# Single edits to a nanobody designed against ribosomal protein uL30

Target, bacterial large ribosomal subunit protein uL30: MNGHLVKEAKAPLYKVKHAKGDKPYQLSDKKIKVTLVKSTIGCLKVQQRTVEALGLKKIRSFKILNDNDAVRGMIFRVKHLVTVEELK

Starting binder, a nanobody (VHH) of 117 residues: QVQLVESGGGLVQAGDSLRLSCAASGRTSEIEIMGWFRQAPGKERERVASITSDSGRTDYADSVKGRFTISRDNAKRTLYLQMNTLKPEDTAVYYCAASAGPLTQYWGQGTQVTVSS

Predicted starting complex, target first:
């Protein structure tokens, strides 16, 4: 079979590890694309607020954000609702 | 919103010192951390140094520790990078950056530093 068809282009959500003593919003020169793929209906209020803070308003909308530890922490809190793609 | 303007770059010889400045204007009271990045020809941009707004914490890349010193003058809203014992490998465009929070980061246009042997 064609292995190319088994690999999707979208990156899966992954867990962000914080090193001890690190600041959550260190300066970054990298970007990350976050796409909302599931409804926030029925989610905890804090999860709904996190999606809104990321700037995601409707399913299939996306935002390109700074790839720092604070943003990855926000993404982790809603990892079941979004997909991510690391950019250069 | 914040505007950042770098200055102080130039051509120097190995072993020389150079001080970069980054003037910040606009809503600078919300800035929490500032720093310097650099990008050499054909290389990825890398973080050089950072400093918190209260100057309580500084961080340096291993390649510049002991040679570079980051500081700021809050009254003038200016960030400095003192670069001592410059080497040809320090040749790069140096960029000032500032963050007012996890989603808000600003960049300057960059200043060229060239270190000849």
């Amino acid at each position: 079979m064609n292995g190319h068809l088994v690999k999707e282009a979208k990156a899966p959500l992954y867990k962000v590890k914080h090193a001890k003593g690190d600041k959550p919003y260190q300066l970054s020169d990298k970007k990350i694309k976050v796409t909302l793929v599931k409804s926030t209906i029925g989610c905890l209020k804090v999860q709904q607020r996190t999606v809104e803070a990321l700037g995601l308003k409707k399913i299939r909308s996306f935002k390109i954000l700074n790839d720092n530890d604070a943003v990855r922490g926000m993404i982790f809190r809603v990892k079941h609702l979004v997909t991510v793609e690391e950019l250069k | 919103q914040v505007q950042l303007v770098e200055s102080g770059g130039g051509l120097v010889q190995a072993g020389d010192s150079l001080r970069l400045s980054c003037a910040a204007s606009g809503r600078t009271s919300e800035i929490e951390i500032m720093g310097w990045f650099r990008q050499a020809p054909g290389k990825e941009r890398e973080r050089v140094a950072s400093i918190t707004s209260d100057s309580g914490r500084t961080d340096y890349a291993d390649s510049v520790k002991g040679r570079f010193t980051i500081s700021r003058d809050n009254a003038k809203r200016t960030l400095y990078l003192q670069m001592n014992t410059l080497k040809p490998e320090d040749t790069a465009v140096y960029y000032c950056a500032a963050s007012a929070g996890p989603l808000t980061q600003y960049w300057g246009q960059g200043t060229q530093v060239t270190v000849s042997s």

The site comprises a target loop running from Lys23 to Lys30, strand residues Leu65 and Asn66, loop residue Asn68 and helical Ala70. In the starting model, the binder's Ile33, Phe37, Ala97 and Gln105 gather around target Leu27, while its Glu32 and Pro102 rest against Tyr25. Binder Leu103 meets Leu65, and framework Glu44 forms a salt bridge with Lys30.

All structures and effects on binding described here are computational predictions, with none measured experimentally. Residues are numbered sequentially along each chain, without an antibody numbering scheme. Each mutant is compared with the parent sequence, meaning the best design up to that point.

## 1. G101R

G101R leaves the modelled interface about as good as before, and the parent sequence is retained. In CDR3, binder Gly101 only grazes target Tyr25, and arginine finds no stable partner. The neighbouring Pro102 loses its backbone hydrogen bond to target Asn68 and its packing on Ala70. The contacts do not explain why these losses cost so little.

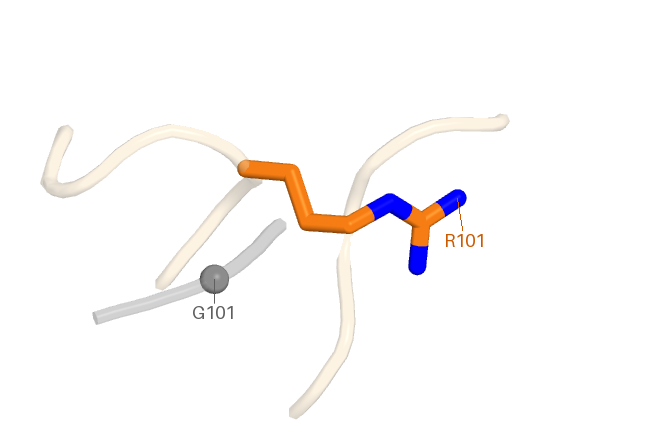
G101R, with the old side chain in gray and the new one in orange; target residues, blue in these close-ups, are too distant to appear here. Here and below, any dashes link polar atoms that lie close in one sampled model; the description keeps to bonds found in a majority of the models.

## 2. G101I

With G101I, the modelled interface deteriorates, and the edit is dropped. The glancing contact between glycine and target Tyr25 gives way to a complex that cannot be placed with confidence. Since arginine is tolerated here, size alone is an unlikely cause. Isoleucine branches next to the backbone and may restrict the shape of CDR3.

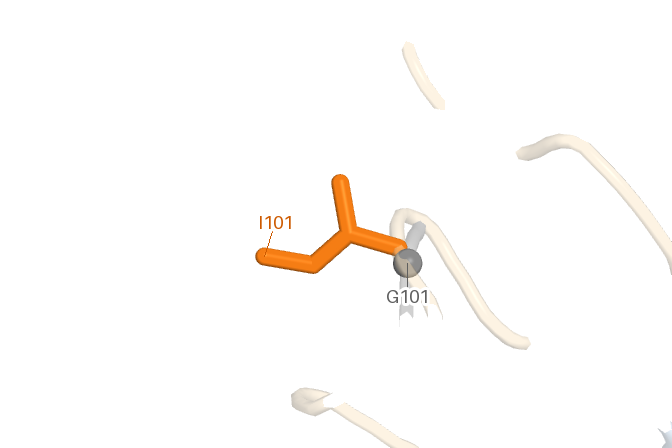
G101I laid onto the parent pose, with no target residue near enough to draw.

## 3. S99P

The S99P mutant is a poorer predicted binder and is not kept. Ser99 in CDR3 lies just within reach of target Tyr25 and Leu27, whereas the proline version has no reliable docking arrangement. Proline removes a backbone NH and limits rotation, which may distort the loop beside these residues.

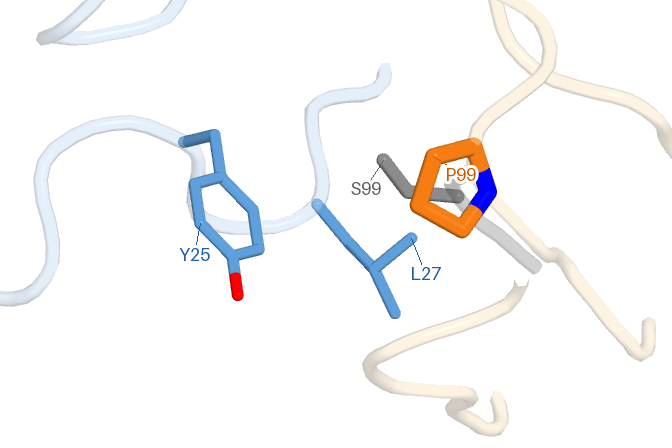
S99P laid onto the parent pose, beside target Tyr25 and Leu27.

## 4. T52N

T52N improves the modelled interface and enters the parent sequence. Thr52 in CDR2 brushes target Lys23, and asparagine lightly touches both Asp22 and Lys23. The clearer changes occur elsewhere: binder Asp54 gains a salt bridge with Lys23, and the Gly101 backbone gains a hydrogen bond to Tyr25. The benefit may therefore be indirect, with the polar amide helping CDR2 settle against this charged loop.

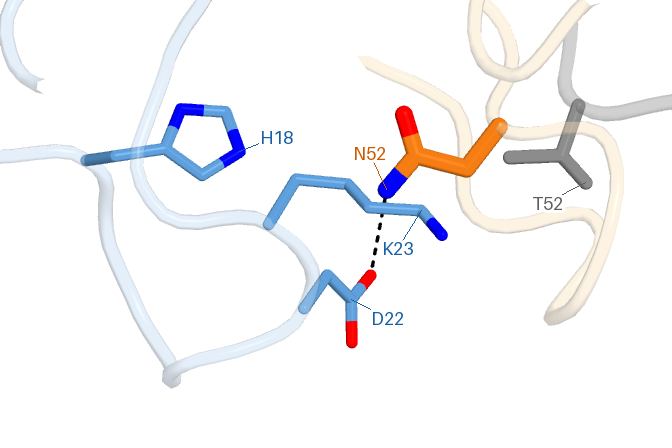
T52N with target His18, Asp22 and Lys23.

## 5. T104I

The modelled interface deteriorates with T104I, so Thr104 stays. Both threonine and isoleucine at this CDR3 position make only marginal contact with target Asn66, and the added hydrophobic surface finds no new packing. Meanwhile, binder Asp54 loses its salt bridge to Lys23, and Gly101 its hydrogen bond to Tyr25. The threonine hydroxyl may help maintain the shape of the loop.

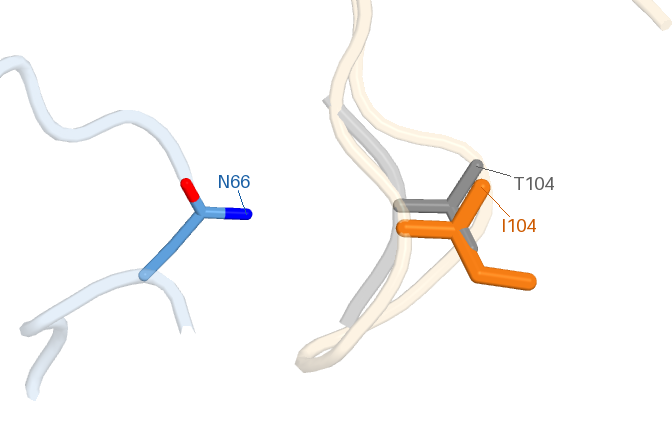
T104I next to target Asn66.

## 6. L103F

L103F gives a better predicted binder and is carried forward with T52N. Leucine at this CDR3 position packs only against target Leu65. Phenylalanine keeps that contact and extends to Leu54 and to helical Val71 and Met74. Its larger nonpolar ring appears to fill a hydrophobic pocket between strand and helix, which plausibly outweighs the loss of the hydrogen bond from binder Gly101 to Tyr25.

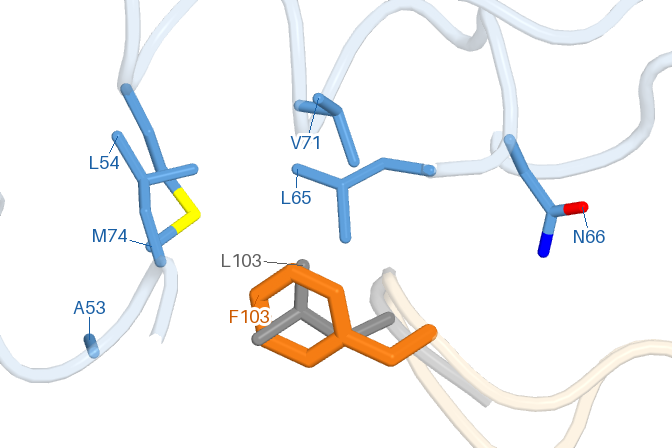
L103F among target Ala53, Leu54, Leu65, Asn66, Val71 and Met74.

## 7. G35L

G35L makes the modelled interface deteriorate sharply and is discarded. Gly35 in CDR1 lies at the edge of contact with target Leu27, and with leucine in its place no dependable pose emerges. The absence of a side chain here may leave the space that Leu27 needs among the surrounding binder residues.

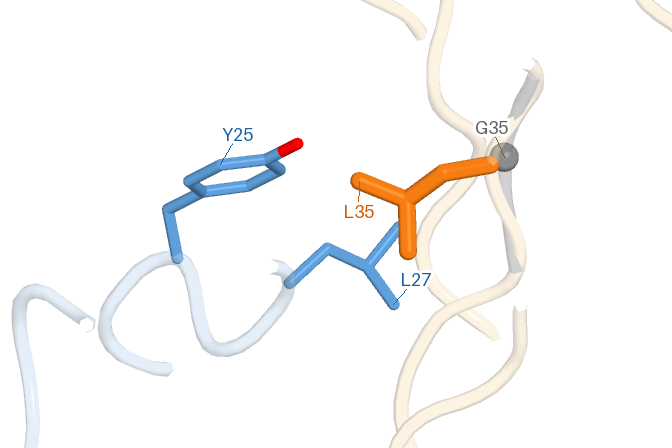
G35L laid onto the parent pose, with target Tyr25 and Leu27.

## 8. N52S

The N52S mutant is a poorer predicted binder, and Asn52 remains. Serine does not sustain asparagine's light contacts with target Asp22 and Lys23. Lys23 also loses its packing with binder Glu32 and its salt bridge with Asp54. Asparagine thus outperforms both serine and threonine, suggesting that its longer amide supports this region better than a short hydroxyl side chain.

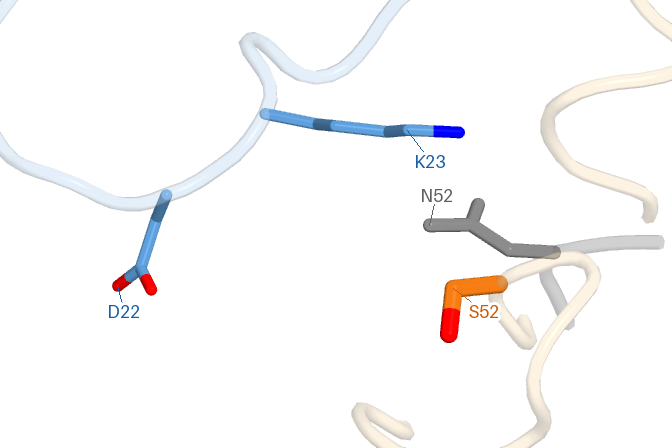
N52S near target Asp22 and Lys23.

## 9. G35P

With G35P, the design becomes a much poorer predicted binder, and the parent sequence is unchanged. The faint contact of glycine with target Leu27 is replaced by an uncertain placement of the whole binder. Like leucine, proline adds bulk where there may be no room, and it could also disturb the local backbone.

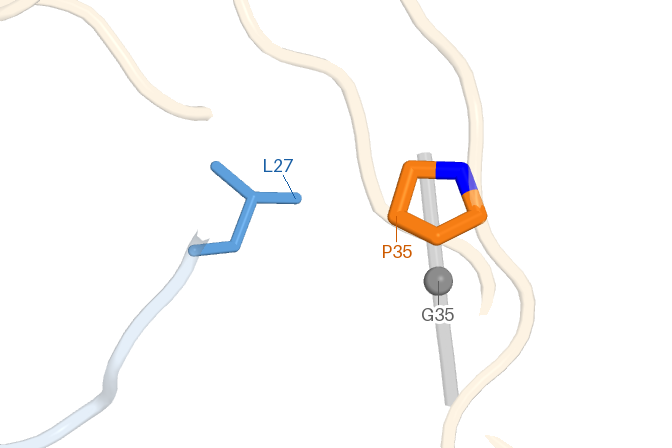
G35P beside target Leu27.

## 10. P102G

P102G causes a large deterioration of the modelled interface and is rejected. Pro102 in CDR3 packs against target Ala70 and hydrogen bonds through its backbone to Asn68, while the glycine mutant yields no trustworthy complex. Glycine could in principle form the same bond, so the loss probably reflects the ring's packing and the rigidity it gives the loop.

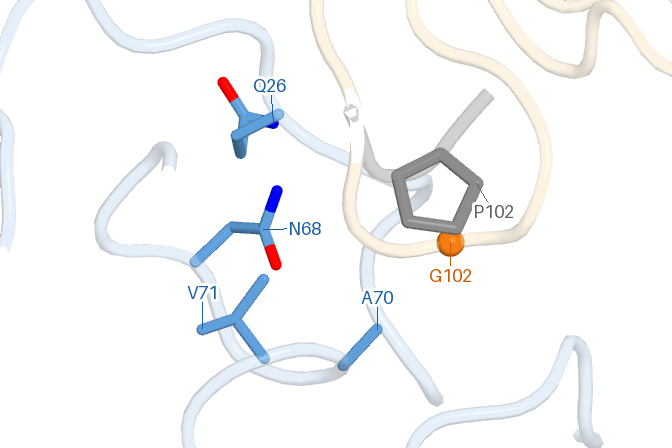
P102G with target Gln26, Asn68, Ala70 and Val71.

## 11. S99P

S99P, now on the background of T52N+L103F, gives a far poorer predicted binder and is again set aside. Binder Ser99 packs against target Gln26 in this parent sequence, but the proline mutant has no well-defined pose. The same direction of effect on both backgrounds supports the idea that this part of CDR3 cannot accommodate proline's backbone constraints.

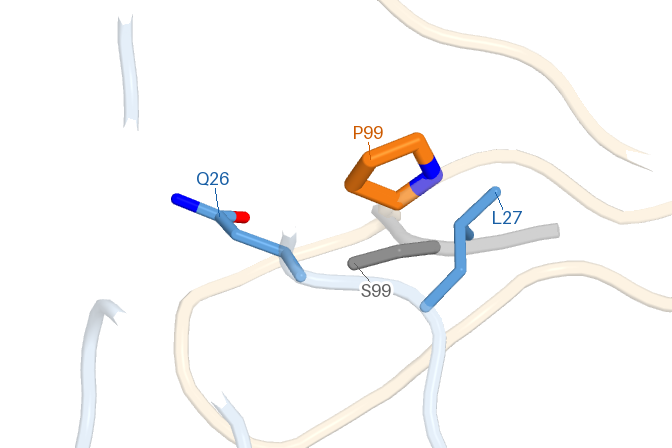
S99P beside target Gln26 and Leu27.

## 12. F103Y

The modelled interface deteriorates greatly with F103Y, and phenylalanine is retained. Binder Phe103 sits against target Leu54, Leu65, Val71 and Met74, whereas the tyrosine mutant cannot be docked convincingly. The added hydroxyl lengthens the side chain and would probably be buried among nonpolar groups without a good hydrogen-bonding partner.

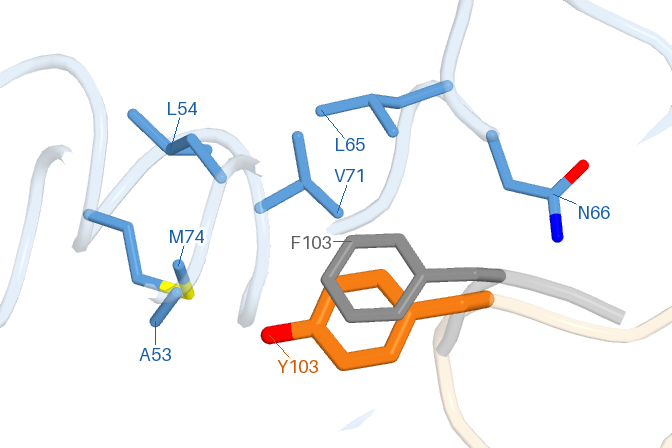
F103Y with target Ala53, Leu54, Leu65, Asn66, Val71 and Met74.

## 13. E32L

E32L yields a poorer predicted binder and is not adopted. In the parent sequence, Glu32 of CDR1 packs against target Lys23 and hydrogen bonds to Gln26. Leucine exchanges these contacts for packing on Tyr25, and binder Pro102 loses contact with Ala70. A nonpolar side chain seems an inadequate substitute for a hydrogen-bond acceptor at this polar edge of the site.

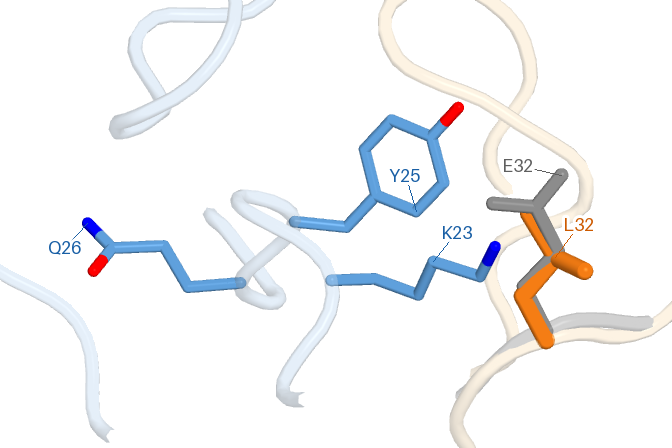
E32L with target Lys23, Tyr25 and Gln26.

## 14. F103W

The F103W mutant is a much poorer predicted binder, so Phe103 stays. Tryptophan preserves the packing on target Leu54, Leu65, Val71 and Met74 and also reaches Ala53, so the contacts alone do not account for the result. Taken with the leucine and tyrosine variants, it suggests a pocket that phenylalanine fills well and that larger, partly polar rings strain.

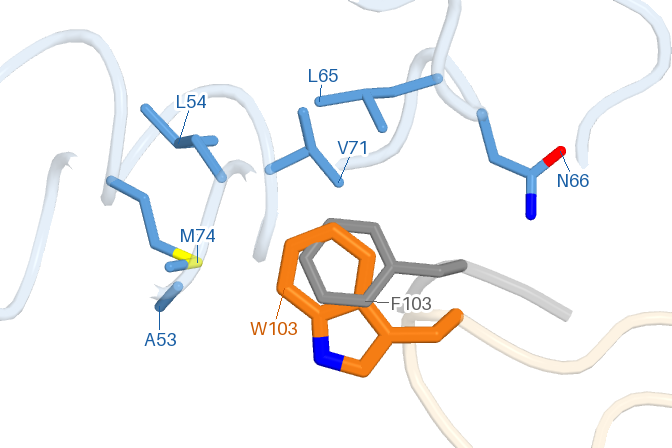
F103W among target Ala53, Leu54, Leu65, Asn66, Val71 and Met74.

## 15. S53I

With S53I, the modelled interface improves, and the edit joins T52N+L103F in the parent sequence. Neither serine nor isoleucine at this CDR2 position makes lasting contact with the target. Binder Asp54 even loses its salt bridge to Lys23, and Phe103 its packing on target Leu54. The contacts leave the gain unexplained, although an effect on CDR2 conformation is possible.

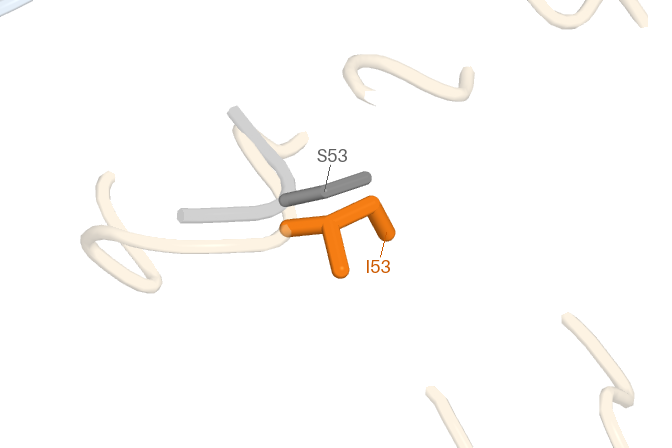
S53I, with no target residue close enough to be shown.

## 16. Q105Y

Q105Y makes the modelled interface deteriorate severely and is not carried forward. Gln105 in CDR3 packs on target Leu27 and hydrogen bonds to the Ser28 backbone. Tyrosine packs on Leu27, Ser28 and Asn66, and bonds instead to Asn68 and the Gln26 backbone. Elsewhere, binder Asp54 regains Lys23, and Ser99 packs on and bonds to Tyr25.

These additions come at the expense of the Ser28 bond and of binder Ala97's packing on Leu27. The bulky ring may upset the close fit around Leu27 in a way that new contacts cannot offset.

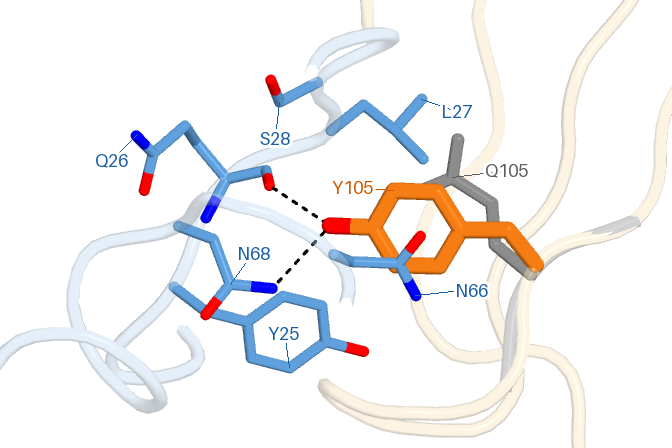
Q105Y with target Tyr25, Gln26, Leu27, Ser28, Asn66 and Asn68.

## 17. S99A

S99A produces a better predicted binder and is added to the parent sequence. Serine here only skims target Tyr25 and Leu27, whereas alanine packs against Tyr25. The backbone of binder Gly101 recovers its hydrogen bond to Tyr25, while Arg57 loses contact with target Ala19. A methyl group probably suits the aromatic ring better than a hydroxyl does, without imposing proline's restrictions on the backbone.

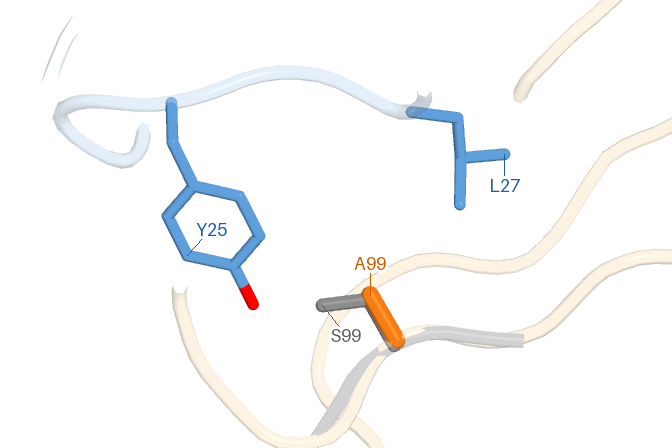
S99A beside target Tyr25 and Leu27.

## 18. Q105P

The Q105P mutant is a far poorer predicted binder, and Gln105 is kept. Proline packs on target Leu27 and Asn66 but lacks the hydrogen bond to the Ser28 backbone, and the binder shifts position. Its Ile33 moves from Tyr25 to Gln26, and its Glu32 loses both the packing on Lys23 and a hydrogen bond to Tyr25.

A new salt bridge from binder Arg45 to Asp29 and a backbone hydrogen bond from Pro102 to Asn66 do not compensate. Both replacements of Gln105 forfeit the Ser28 bond, which suggests that it helps hold the binder in register.

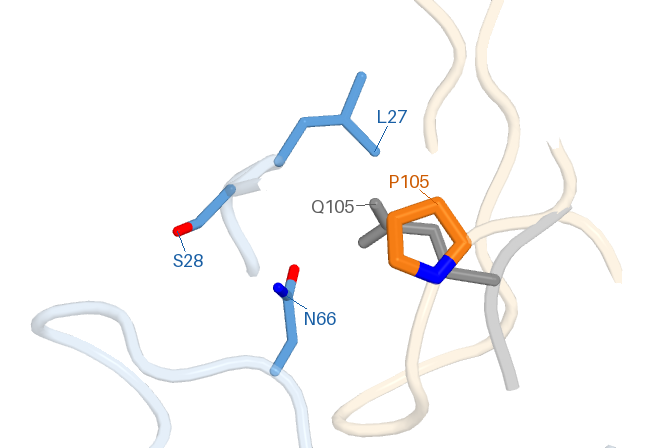
Q105P with target Leu27, Ser28 and Asn66, the parent binder being laid onto the new pose.

## 19. G35F

With G35F, the modelled interface deteriorates markedly, leaving the parent sequence as it is. Binder Gly35 only just reaches target Leu27, and the phenylalanine mutant has no credible bound arrangement. Leucine, proline and phenylalanine all behave this way, consistent with a lack of room at this position.

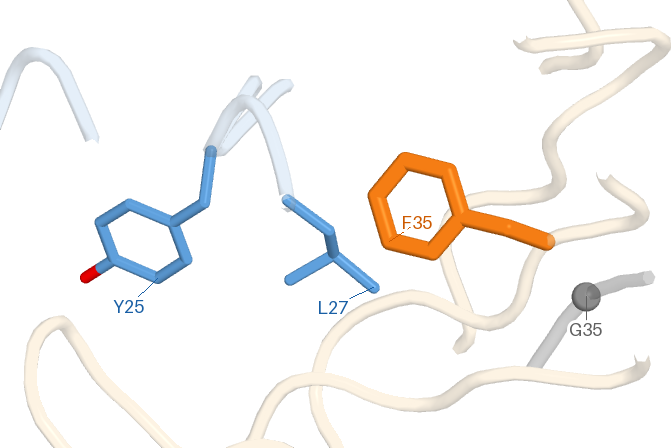
G35F near target Tyr25 and Leu27.

## The resulting design

The best design carries T52N+S53I+S99A+L103F. It is a far better predicted binder than the starting nanobody, and its interface is modelled with confidence.

Final sequence: QVQLVESGGGLVQAGDSLRLSCAASGRTSEIEIMGWFRQAPGKERERVASINIDSGRTDYADSVKGRFTISRDNAKRTLYLQMNTLKPEDTAVYYCAAAAGPFTQYWGQGTQVTVSS

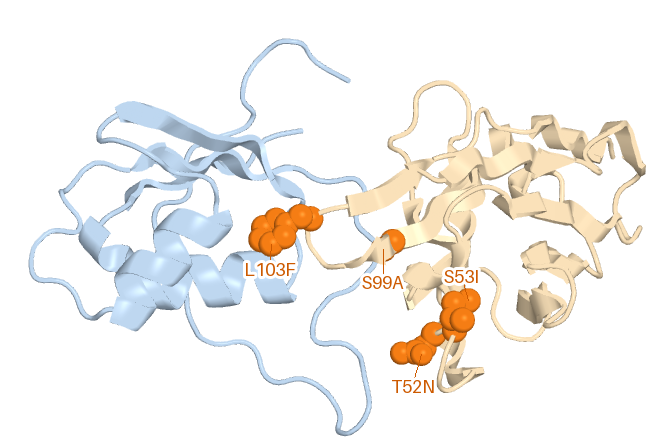
The final complex, with the target in pale blue, the binder in pale orange and side chains that differ from the start as orange spheres.

## What the predictions favor

The predictions favor a close fit around target Tyr25 and Leu27. In the final model, binder Ile33, Phe37, Ala97 and Gln105 pack around Leu27, and the glutamine amide bonds to the Ser28 backbone. Tyr25 receives packing from Ile33, the small nonpolar Ala99 and Pro102, and hydrogen bonds from Glu32 and the Gly101 backbone.

At the adjoining strand and helix, the preferred side chain is phenylalanine at binder position 103, against target Leu65, Val71 and Met74. A rigid proline at 102 packs on Ala70, and the backbone of this CDR3 segment bonds to Asn66 and Asn68.

Around the rim, the final model pairs opposite charges: binder Asp54 with Lys23, Arg57 with Asp22, and Glu44 with Lys30 and Lys88. None of these binder residues is edited, so their individual contributions are unknown. CDR2 does best with Asn52 and Ile53, apparently for indirect reasons.

The predictions argue against bulk or proline at binder position 35, proline at 99, glycine at 102, tyrosine or tryptophan at 103, and tyrosine or proline at 105. They also disfavor leucine at 32, serine at 52 and isoleucine at 101 or 104. On this target, additional contacts appear useful only when they preserve the fit of the pocket and the loop.